Student: The target is a peptidase M15A C-terminal domain-containing protein from Pseudomonadota: MSDLVNGLTAPDGRVLFTRSELACRGTGMLRLAPGFGDHLIALRLAFGQPMTPTSCCRAKSHNDKPAREGGAGGHPQSLHVCDQPFHPTGGCAAIDIAMRDGVYALKLVGTAERLGWAVGINFARNFIHLDRRADFGIGDPRLFSY

The starting antibody Fv, numbered sequentially along each chain, is: VH: EVQLVESGGGLVQPGGSLRLSCAASGFDIEFHFMSWVRQAPGKGLEWVSVIRVSGTTYYADSVKGRFTISRHNSKNTLYLQMNSLRAEDTAVYYCARYEGPRAVWGQGTTVTVSS VL: DIVMTQSPSFLSASVGDRVTITCRASQGIGRALAWYQQKPGKAPKLLIYAASRLQSGVPSRFSGSGSGTEFTLTISSLQPEDFATYYCQQVNLYGSLTFGQGTKLEIK

Predicted complex (target, then binder):
């Protein structure tokens, strides 16, 4: 967590996700829930292919702002929200990854399931949502669609 | 199918050294938080050390500077190097995988520090 | 280290009783708390994770609650097989993973 200056790095120092890939697009805020960064590192290493984040941290203001106004247009209780001190996760517990193709998506979903992630698929906007809800007592890992 | 098996315990004199091993099967330790927990005879559980997926390590104050946790990912094995052993280090040492609903524990290996 | 203080240290109760064990963290840990049951000669068994989530295969008479610094484990109707020692563990993944001192529960 204290090492987020360079984003998330593998044990060998290789950068797996840059700070800009993890930070809120609207505000630049970067605050990950406890353990989230380690789980994301594990997923990226086990998956073994590049992952392109389309969203990770969101300040509440950015999350709630409609997409037509330059915001994320997210759910009010989104696990992407990172700046609410009473939020059960204590920071961002979700990341959205660009969906390349069906083979890529199947491998990513399979790897995520094995490592305890909840998975959401947005076919219309072509991304895979991944979250750590189980770590925080919010629910069990599951597959859903938008 | 998921198992953790500790080894390397034994009798050692105060000031001595010992290395514990924990062999994992059914999962890859590099993708999980791995820890050592000990329990002295008739006493409660005491967390000893953790190594995180990132490679960052933490230690209980009682062992800091004397114990080193490490892992060898290709051997799928966790280690605890214990130096400058004291009588109060006498315990059963458990290897554990932390992961919310899927926590896994080994059977333990006994370390006895006595002259 | 975050100090976990568990109470009571020892508890004697009858079958059918409602039993409550408490755990206090020396600083806020959110809901990053696990409860374990340990019987003599056995490794600990996870009962509750994330303060309140019941582990698969654990009877529904076990429940957990709390957040921040104060947590409880409740057994709603004590059974003979519940004789054991119970531990809380803080699992705040930014640091240590310390345990409470334990509560030995004996069945009358």
């Amino acid at each position: 967590m204290s090492d987020l200056v360079n984003g998330l790095t593998a044990p060998d120092g290789r950068v797996l996700f840059t700070r800009s890939e993890l930070a809120c697009r609207g505000t630049g805020m970067l605050r990950l829930a406890p353990g989230f960064g380690d789980h994301l590192i594990a997923l990226r290493l086990a998956f073994g292919q590049p992952m392109t984040p389309t969203s990770c941290c969101r300040a509440k203001s950015h999350n709630d702002k409609p997409a037509r106004e330059g915001g994320a247009g997210g759910h009010p209780q989104s696990l992407h929200v990172c700046d609410q001190p009473f939020h059960p996760t204590g920071g961002c517990a979700a990341i959205d990854i660009a969906m390349r193709d069906g083979v890529y998506a199947l491998k990513l979903v399979g790897t995520a399931e094995r490592l305890g992630w909840a998975v959401g698929i947005n076919f219309a906007r072509n991304f895979i949502h991944l979250d750590r809800r189980a770590d925080f007592g919010i629910g069990d890992p599951r597959l859903f669609s938008y | 199918e998921v198992q953790l098996v500790e080894s390397g315990g034994g009798l050692v004199q105060p000031g001595g050294s010992l290395r514990l091993s924990c062999a994992a099967s059914g999962f890859d330790i590099e993708f999980h938080f791995m820890s050592w927990v000990r329990q002295a005879p008739g006493k409660g559980l005491e967390w000893v050390s953790v190594i995180r997926v990132s490679g960052t390590t933490y230690y209980a104050d009682s062992v800091k500077g004397r114990f080193t946790i490490s892992r060898h990912n290709s051997k799928n094995t966790l280690y605890l190097q214990m130096n400058s052993l004291r009588a109060e280090d006498t315990a059963v040492y458990y290897c554990a995988r932390y992961e919310g609903p899927r926590a896994v524990w080994g059977q333990g290996t006994t370390v006895t520090v006595s002259s | 280290d975050i100090v976990m203080t568990q109470s009571p240290s020892f508890l004697s109760a009858s079958v059918g009783d409602r039993v409550t064990i408490t755990c206090r963290a020396s600083q806020g840990i959110g809901r990053a708390l696990a409860w374990y049951q340990q019987k003599p000669g056995k490794a600990p068994k996870l009962l509750i994770y994330a303060a309140s989530r019941l582990q698969s295969g654990v009877p529904s008479r076990f429940s957990g609650s709390g957040s921040g610094t104060e947590f409880t484990l409740t057994i709603s109707s004590l059974q003979p097989e519940d004789f054991a020692t119970y531990y809380c563990q803080q699992v705040n993944l930014y640091g240590s993973l310390t345990f409470g001192q334990g509560t030995k529960l004996e069945i009358k």

Tutor: All structures and effects here come from computational prediction, and none is confirmed by experiment.

Student: What happens with light Leu93Pro and Tyr94His?

Tutor: Leu93 rests against target Gly35, and Tyr94 against target Met1 and Pro34. The pair is predicted to destabilize the complex, so the starting design remains our reference, the best so far. No reliable binding arrangement emerges to show why.

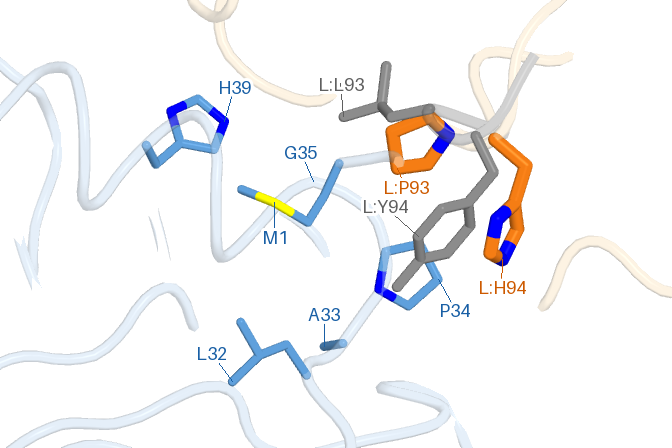
Light Leu93Pro and Tyr94His near target Met1, Pro34 and Gly35, with old side chains gray, new ones orange and target residues blue. In every panel, a dashed line is a polar contact in that particular model; the text follows the consensus of the predictions, so the two can differ.

Student: What about heavy Glu30Tyr and Arg52Gln with light Arg53Asn and Tyr94Trp?

Tutor: Heavy Arg52 and light Arg53 form salt bridges to target Asp38 and Asp140, respectively. Glu30 grazes target Leu45, and Tyr94 covers target Met1 and Pro34. The predicted effect is strongly negative, and the antibody's placement becomes uncertain. Removing two positive charges facing aspartates may contribute.

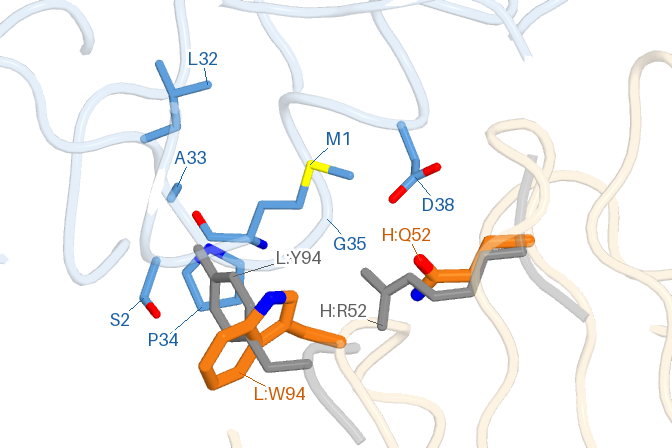
Light Tyr94Trp and heavy Arg52Gln near target Met1, Pro34 and Asp38.

Student: And heavy Val53Arg alone?

Tutor: The valine sits against target Asp38, Ile41 and Ala42, its backbone hydrogen-bonded to Asp38. Arginine is predicted to be severely damaging. There is no dependable structure, but a long, charged side chain probably fits poorly against this helix.

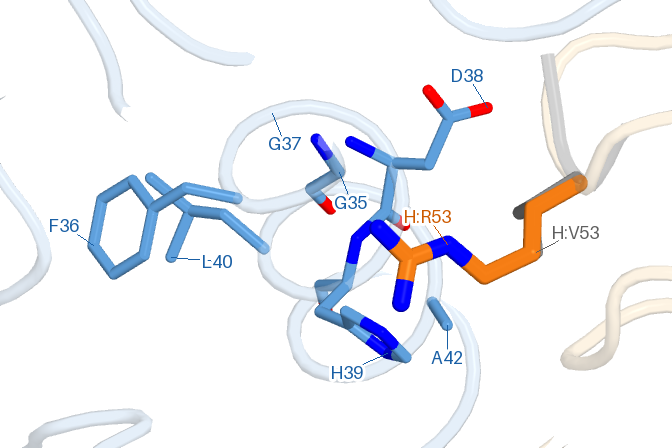
Heavy Val53Arg, overlaid on the reference pose, near target Asp38, His39 and Ala42.

Student: How about heavy Phe31Gln and Arg52His with light Tyr49Phe and Tyr94Trp?

Tutor: Phe31 covers target Ala42, Leu45 and Ala46, and Arg52 pairs with target Asp38. Framework Tyr49 brushes target Ala134 and Asp140, while Tyr94 meets target Met1 and Pro34. This design is predicted to be highly deleterious. Its pose is unresolved, though polar glutamine may suit the nonpolar patch poorly.

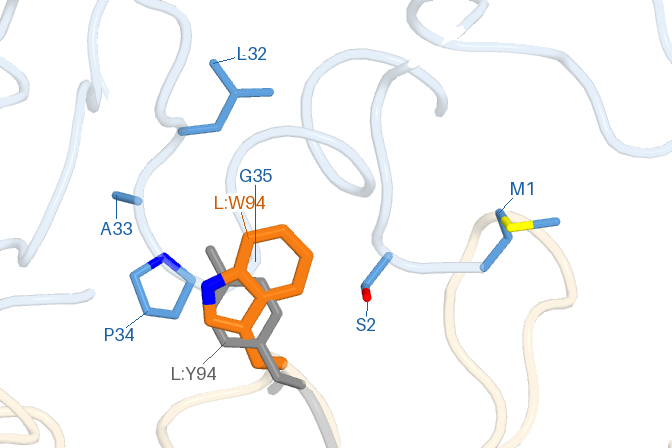
Light Tyr94Trp near target Met1, Pro34 and Gly35.

Student: What does light Leu93Phe do?

Tutor: Leucine lies against target Gly35. The mutation is predicted to be neutral and is not kept. Phenylalanine only skims that glycine, suggesting that extra bulk finds little to grip.

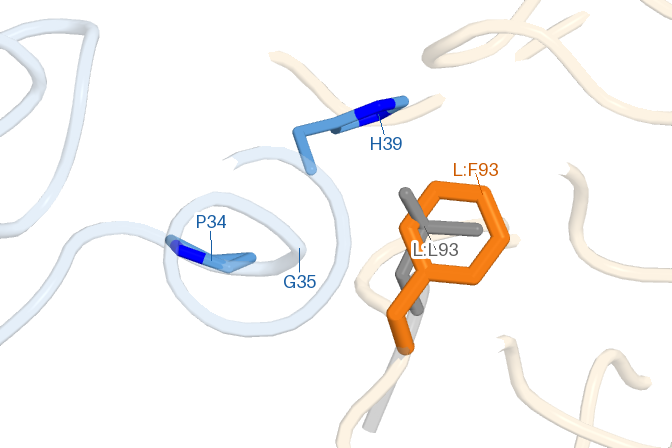
Light Leu93Phe near target Pro34, Gly35 and His39.

Student: And light Arg53Ile?

Tutor: This arginine lies along the target loop at Gly137 and Gly139 and forms a salt bridge with Asp140. Isoleucine is predicted to destabilize the complex greatly. No trustworthy pose remains, plausibly because a short, uncharged side chain supplies neither the reach nor the charge.

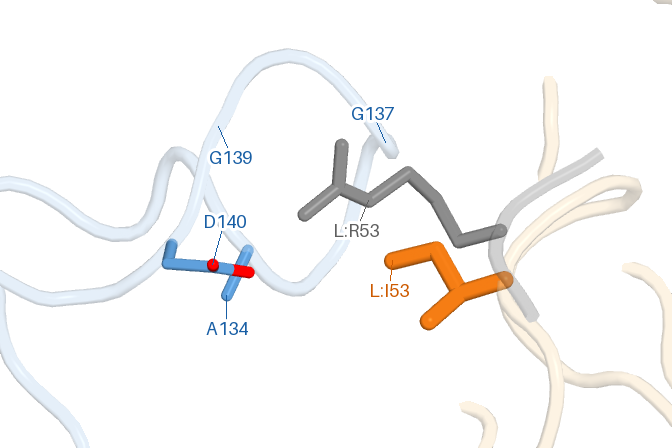
Light Arg53Ile near target Gly137, Gly139 and Asp140.

Student: What about heavy Phe31Tyr with Glu99Phe?

Tutor: Phe31 covers target Ala42, Leu45 and Ala46, while Glu99 hardly reaches target Leu115 and Gly116. The pair is predicted to be beneficial and becomes the reference. Tyr31 keeps the same contacts, and Phe99 now presses against Leu115 and Gly116. Trading a charge for a ring beside leucine probably helps, although neither mutation appears alone.

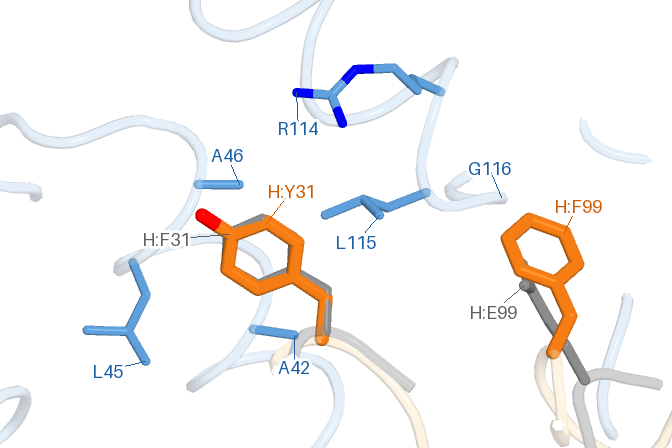
Heavy Phe31Tyr and Glu99Phe near target Ala42, Leu45, Leu115 and Gly116.

Student: How do heavy Arg52Lys and light Leu93Ser fare?

Tutor: Arg52 makes its salt bridge to target Asp38, and Leu93 touches target Gly35. The pair is predicted to be tolerated, without displacing the reference. Lys52 still contacts Asp38 but lacks the bridge, and Ser93 settles against target Pro34. That bridge therefore seems dispensable here, at least with a positive charge retained.

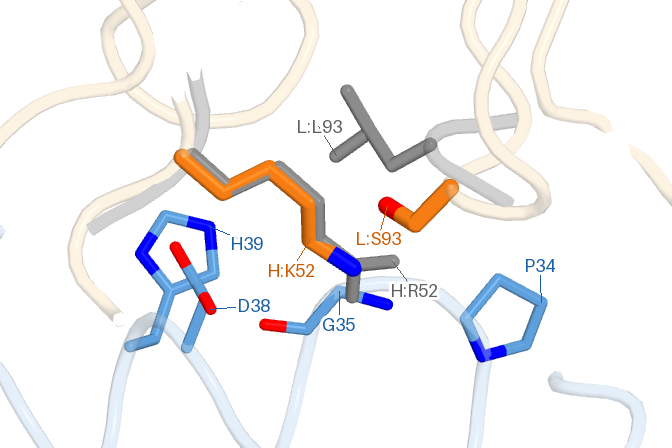
Heavy Arg52Lys and light Leu93Ser near target Pro34, Gly35 and Asp38.

Student: And heavy Val53Ile?

Tutor: Valine contacts target Asp38, Ile41 and Ala42. Isoleucine is predicted to stabilize the complex and is carried forward. It preserves those contacts and the backbone hydrogen bond while also reaching target His39. The site apparently has room for one more nonpolar carbon, though not for arginine's length and charge.

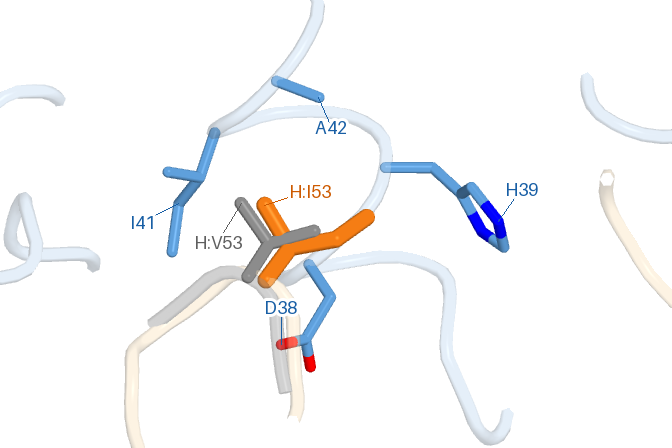
Heavy Val53Ile near target Asp38, His39, Ile41 and Ala42.

Student: What about heavy Tyr31Gly, Arg52Ile, Phe99Gly and Pro101Ser?

Tutor: In order, the old residues contact the target's Ala42 patch, Asp38, Leu115 with Gly116, and Asp135. The predicted effect is sharply negative, with no credible pose. Stripping two aromatic rings probably costs packing, and glycines may loosen the loops.

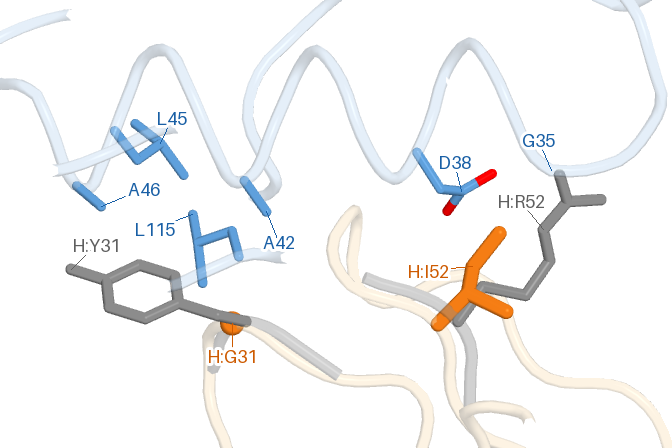
Heavy Tyr31Gly and Arg52Ile, overlaid on the reference pose, near target Asp38, Ala42 and Leu45.

Student: What does heavy Ala103Asn do?

Tutor: Ala103 has no persistent contact with the target. The mutation is predicted to be very damaging. Asparagine makes none either, while heavy Ile53 loses its contact with target Ile41. The contacts hardly explain so large an effect; a change in loop shape is one possibility.

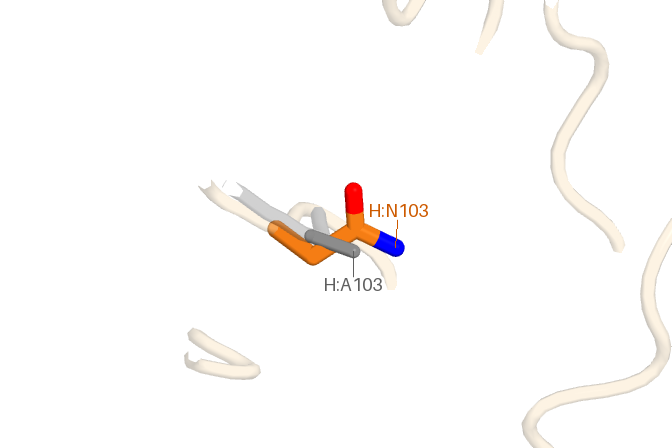
Heavy Ala103Asn, with no target residue close enough to draw.

Student: And heavy Glu30Pro, Ser54Asn, Gly55Trp and Pro101Arg?

Tutor: Glu30 and Gly55 graze target Leu45 and Pro11, respectively. Ser54 hydrogen-bonds to target Asp38 through backbone and side chain, and Pro101 rests on target Asp135. The design is predicted to be strongly deleterious. Trp55 gains packing against Pro11, but Asn54 loses both hydrogen bonds, Arg101 makes only glancing contacts and Pro30 no steady ones. Heavy Ile53 also loses target Ile41. The missing hydrogen bonds may outweigh the added packing.

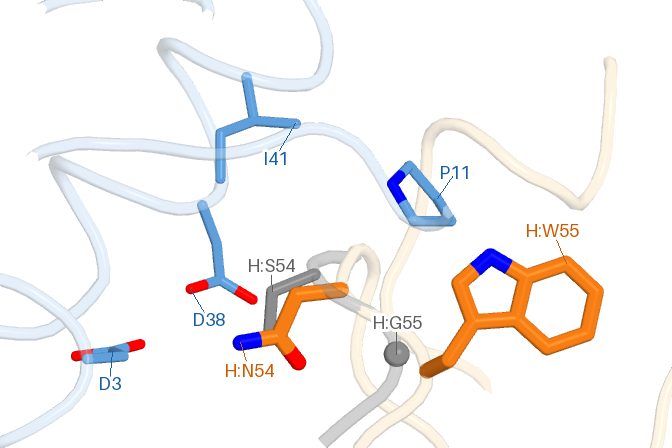
Heavy Ser54Asn and Gly55Trp near target Asp3, Pro11 and Asp38.

Student: How about heavy Arg52Gly, Ile53Pro and Ser54Gly with light Tyr94Phe?

Tutor: All three heavy residues engage target Asp38, while Tyr94 lies on target Pro34. These mutations are predicted to destabilize the complex severely, leaving its geometry uncertain. Proline has no backbone NH to donate and glycine no side chain, so the hold on Asp38 is probably dismantled.

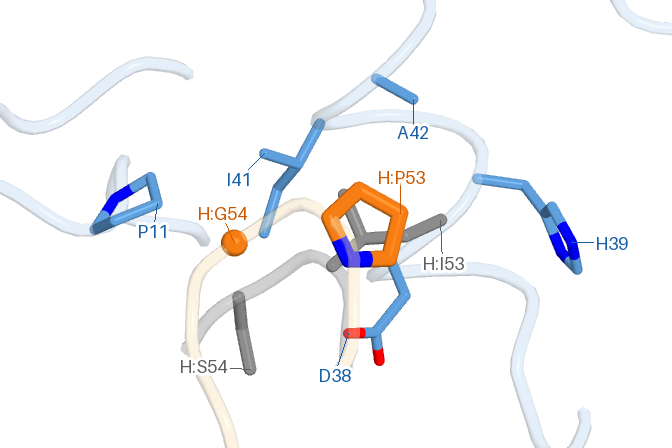
Heavy Ile53Pro and Ser54Gly, overlaid on the reference pose, near target Asp38, His39 and Ile41.

Student: And heavy Pro101Gly?

Tutor: Proline rests on target Asp135. Glycine is predicted to be neutral, so the reference stands. It only brushes Asp135; elsewhere, heavy Phe33 gains target His39, heavy Ile53 loses target Ile41, and light Arg53 loses target Gly137. Neither the proline ring nor the Ile41 contact appears essential.

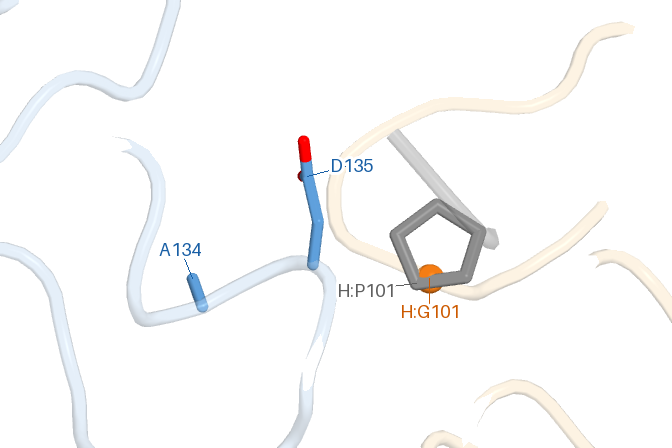
Heavy Pro101Gly near target Ala134 and Asp135.

Student: What about heavy Asp28Ile and Glu30Met with light Ala32Asn and Tyr94Asp?

Tutor: Asp28 and Ala32 lack steady target contacts, Glu30 grazes target Leu45, and Tyr94 lies on target Pro34. The predicted effect is positive, and all four enter the reference. Asp94 keeps the Pro34 contact and adds a hydrogen bond to the backbone of target Gly35. Asn32 skims target Pro34, Asp135 and Phe136, Met30 still grazes Leu45, and Ile28 makes no lasting contact. The new hydrogen bond is a plausible contributor, but its share cannot be separated.

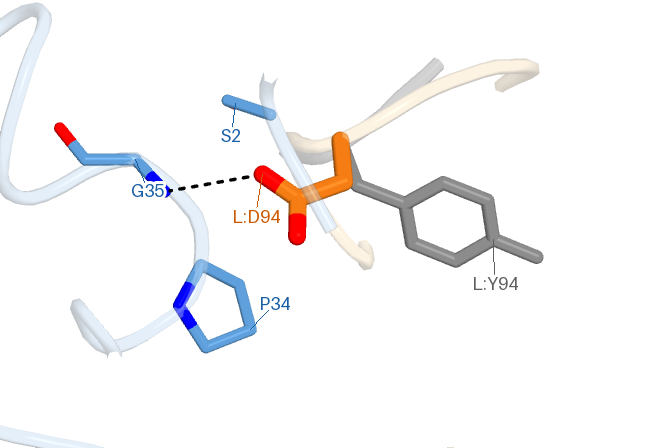
Light Tyr94Asp near target Ser2, Pro34 and Gly35.

Student: How do heavy Tyr31Phe and Ser54Tyr fare?

Tutor: Tyr31 covers the target's Ala42 patch, and Ser54 hydrogen-bonds to target Asp38. The pair is predicted to be highly damaging, with no reliable placement. Because Phe31 makes the same contacts in the starting design, suspicion falls on bulky tyrosine replacing the small serine.

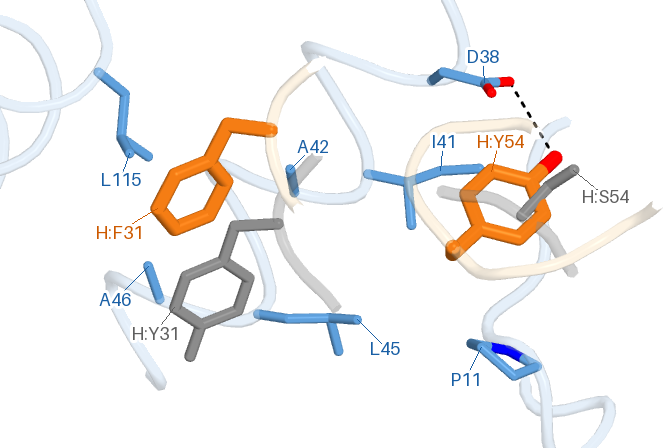
Heavy Tyr31Phe and Ser54Tyr near target Asp38, Ala42 and Leu45.

Student: And heavy Tyr31Met and Pro101His with light Arg31Phe and Leu93Ser?

Tutor: Heavy Tyr31 covers the target's Ala42 patch, and Pro101 meets target Asp135. Light Arg31 brushes target Phe136, and Leu93 now only skims target Pro34, Gly35 and His39. The predicted effect is strongly negative. Without a dependable structure, the contacts cannot identify the cause.

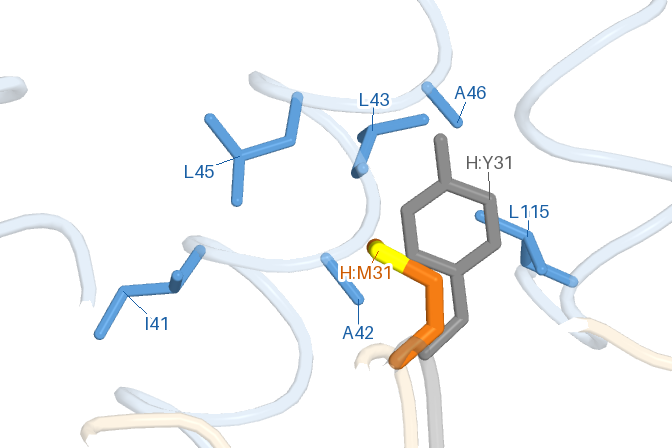
Heavy Tyr31Met, overlaid on the reference pose, near target Ala42, Leu45 and Ala46.

Student: Which design comes out best overall?

Tutor: The one carrying heavy Asp28Ile, Glu30Met, Phe31Tyr, Val53Ile and Glu99Phe with light Ala32Asn and Tyr94Asp. Together, these are predicted to stabilize the complex greatly relative to the start. Its sequence is: VH: EVQLVESGGGLVQPGGSLRLSCAASGFIIMYHFMSWVRQAPGKGLEWVSVIRISGTTYYADSVKGRFTISRHNSKNTLYLQMNSLRAEDTAVYYCARYFGPRAVWGQGTTVTVSS VL: DIVMTQSPSFLSASVGDRVTITCRASQGIGRNLAWYQQKPGKAPKLLIYAASRLQSGVPSRFSGSGSGTEFTLTISSLQPEDFATYYCQQVNLDGSLTFGQGTKLEIK

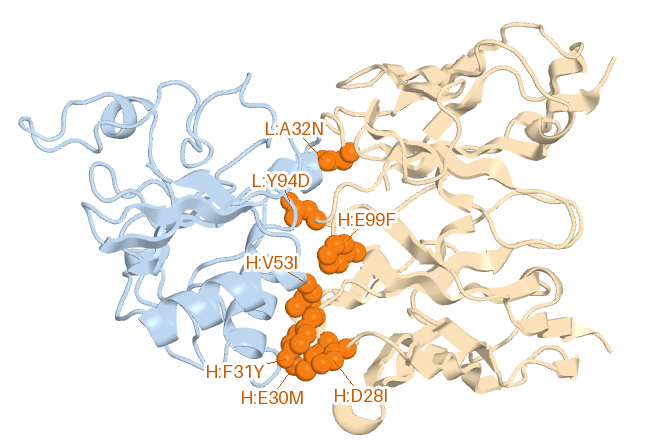
The whole final complex, with the target pale blue, the binder pale orange and side chains that differ from the start as orange spheres.

Student: So what does this target want from a binder?

Tutor: The predictions favor surrounding target Asp38 with a positive side chain at heavy 52, isoleucine and its backbone NH at heavy 53, and a small hydrogen-bonding serine at heavy 54, with heavy Phe33 alongside. They favor aromatic rings at heavy 31, over target Ala42, Leu45 and Ala46, and at heavy 99, against target Leu115. On the light chain, they favor Arg53 facing target Asp140 and, less certainly, Asp94 accepting a hydrogen bond from target Gly35.

Light 93 and heavy 101 allow some variation. Single mutations argue against arginine at heavy 53, isoleucine at light 53 and asparagine at heavy 103. Combined mutations suggest also avoiding bulk at heavy 54, loss of charge at heavy 52 and removal of the rings at heavy 31 and 99.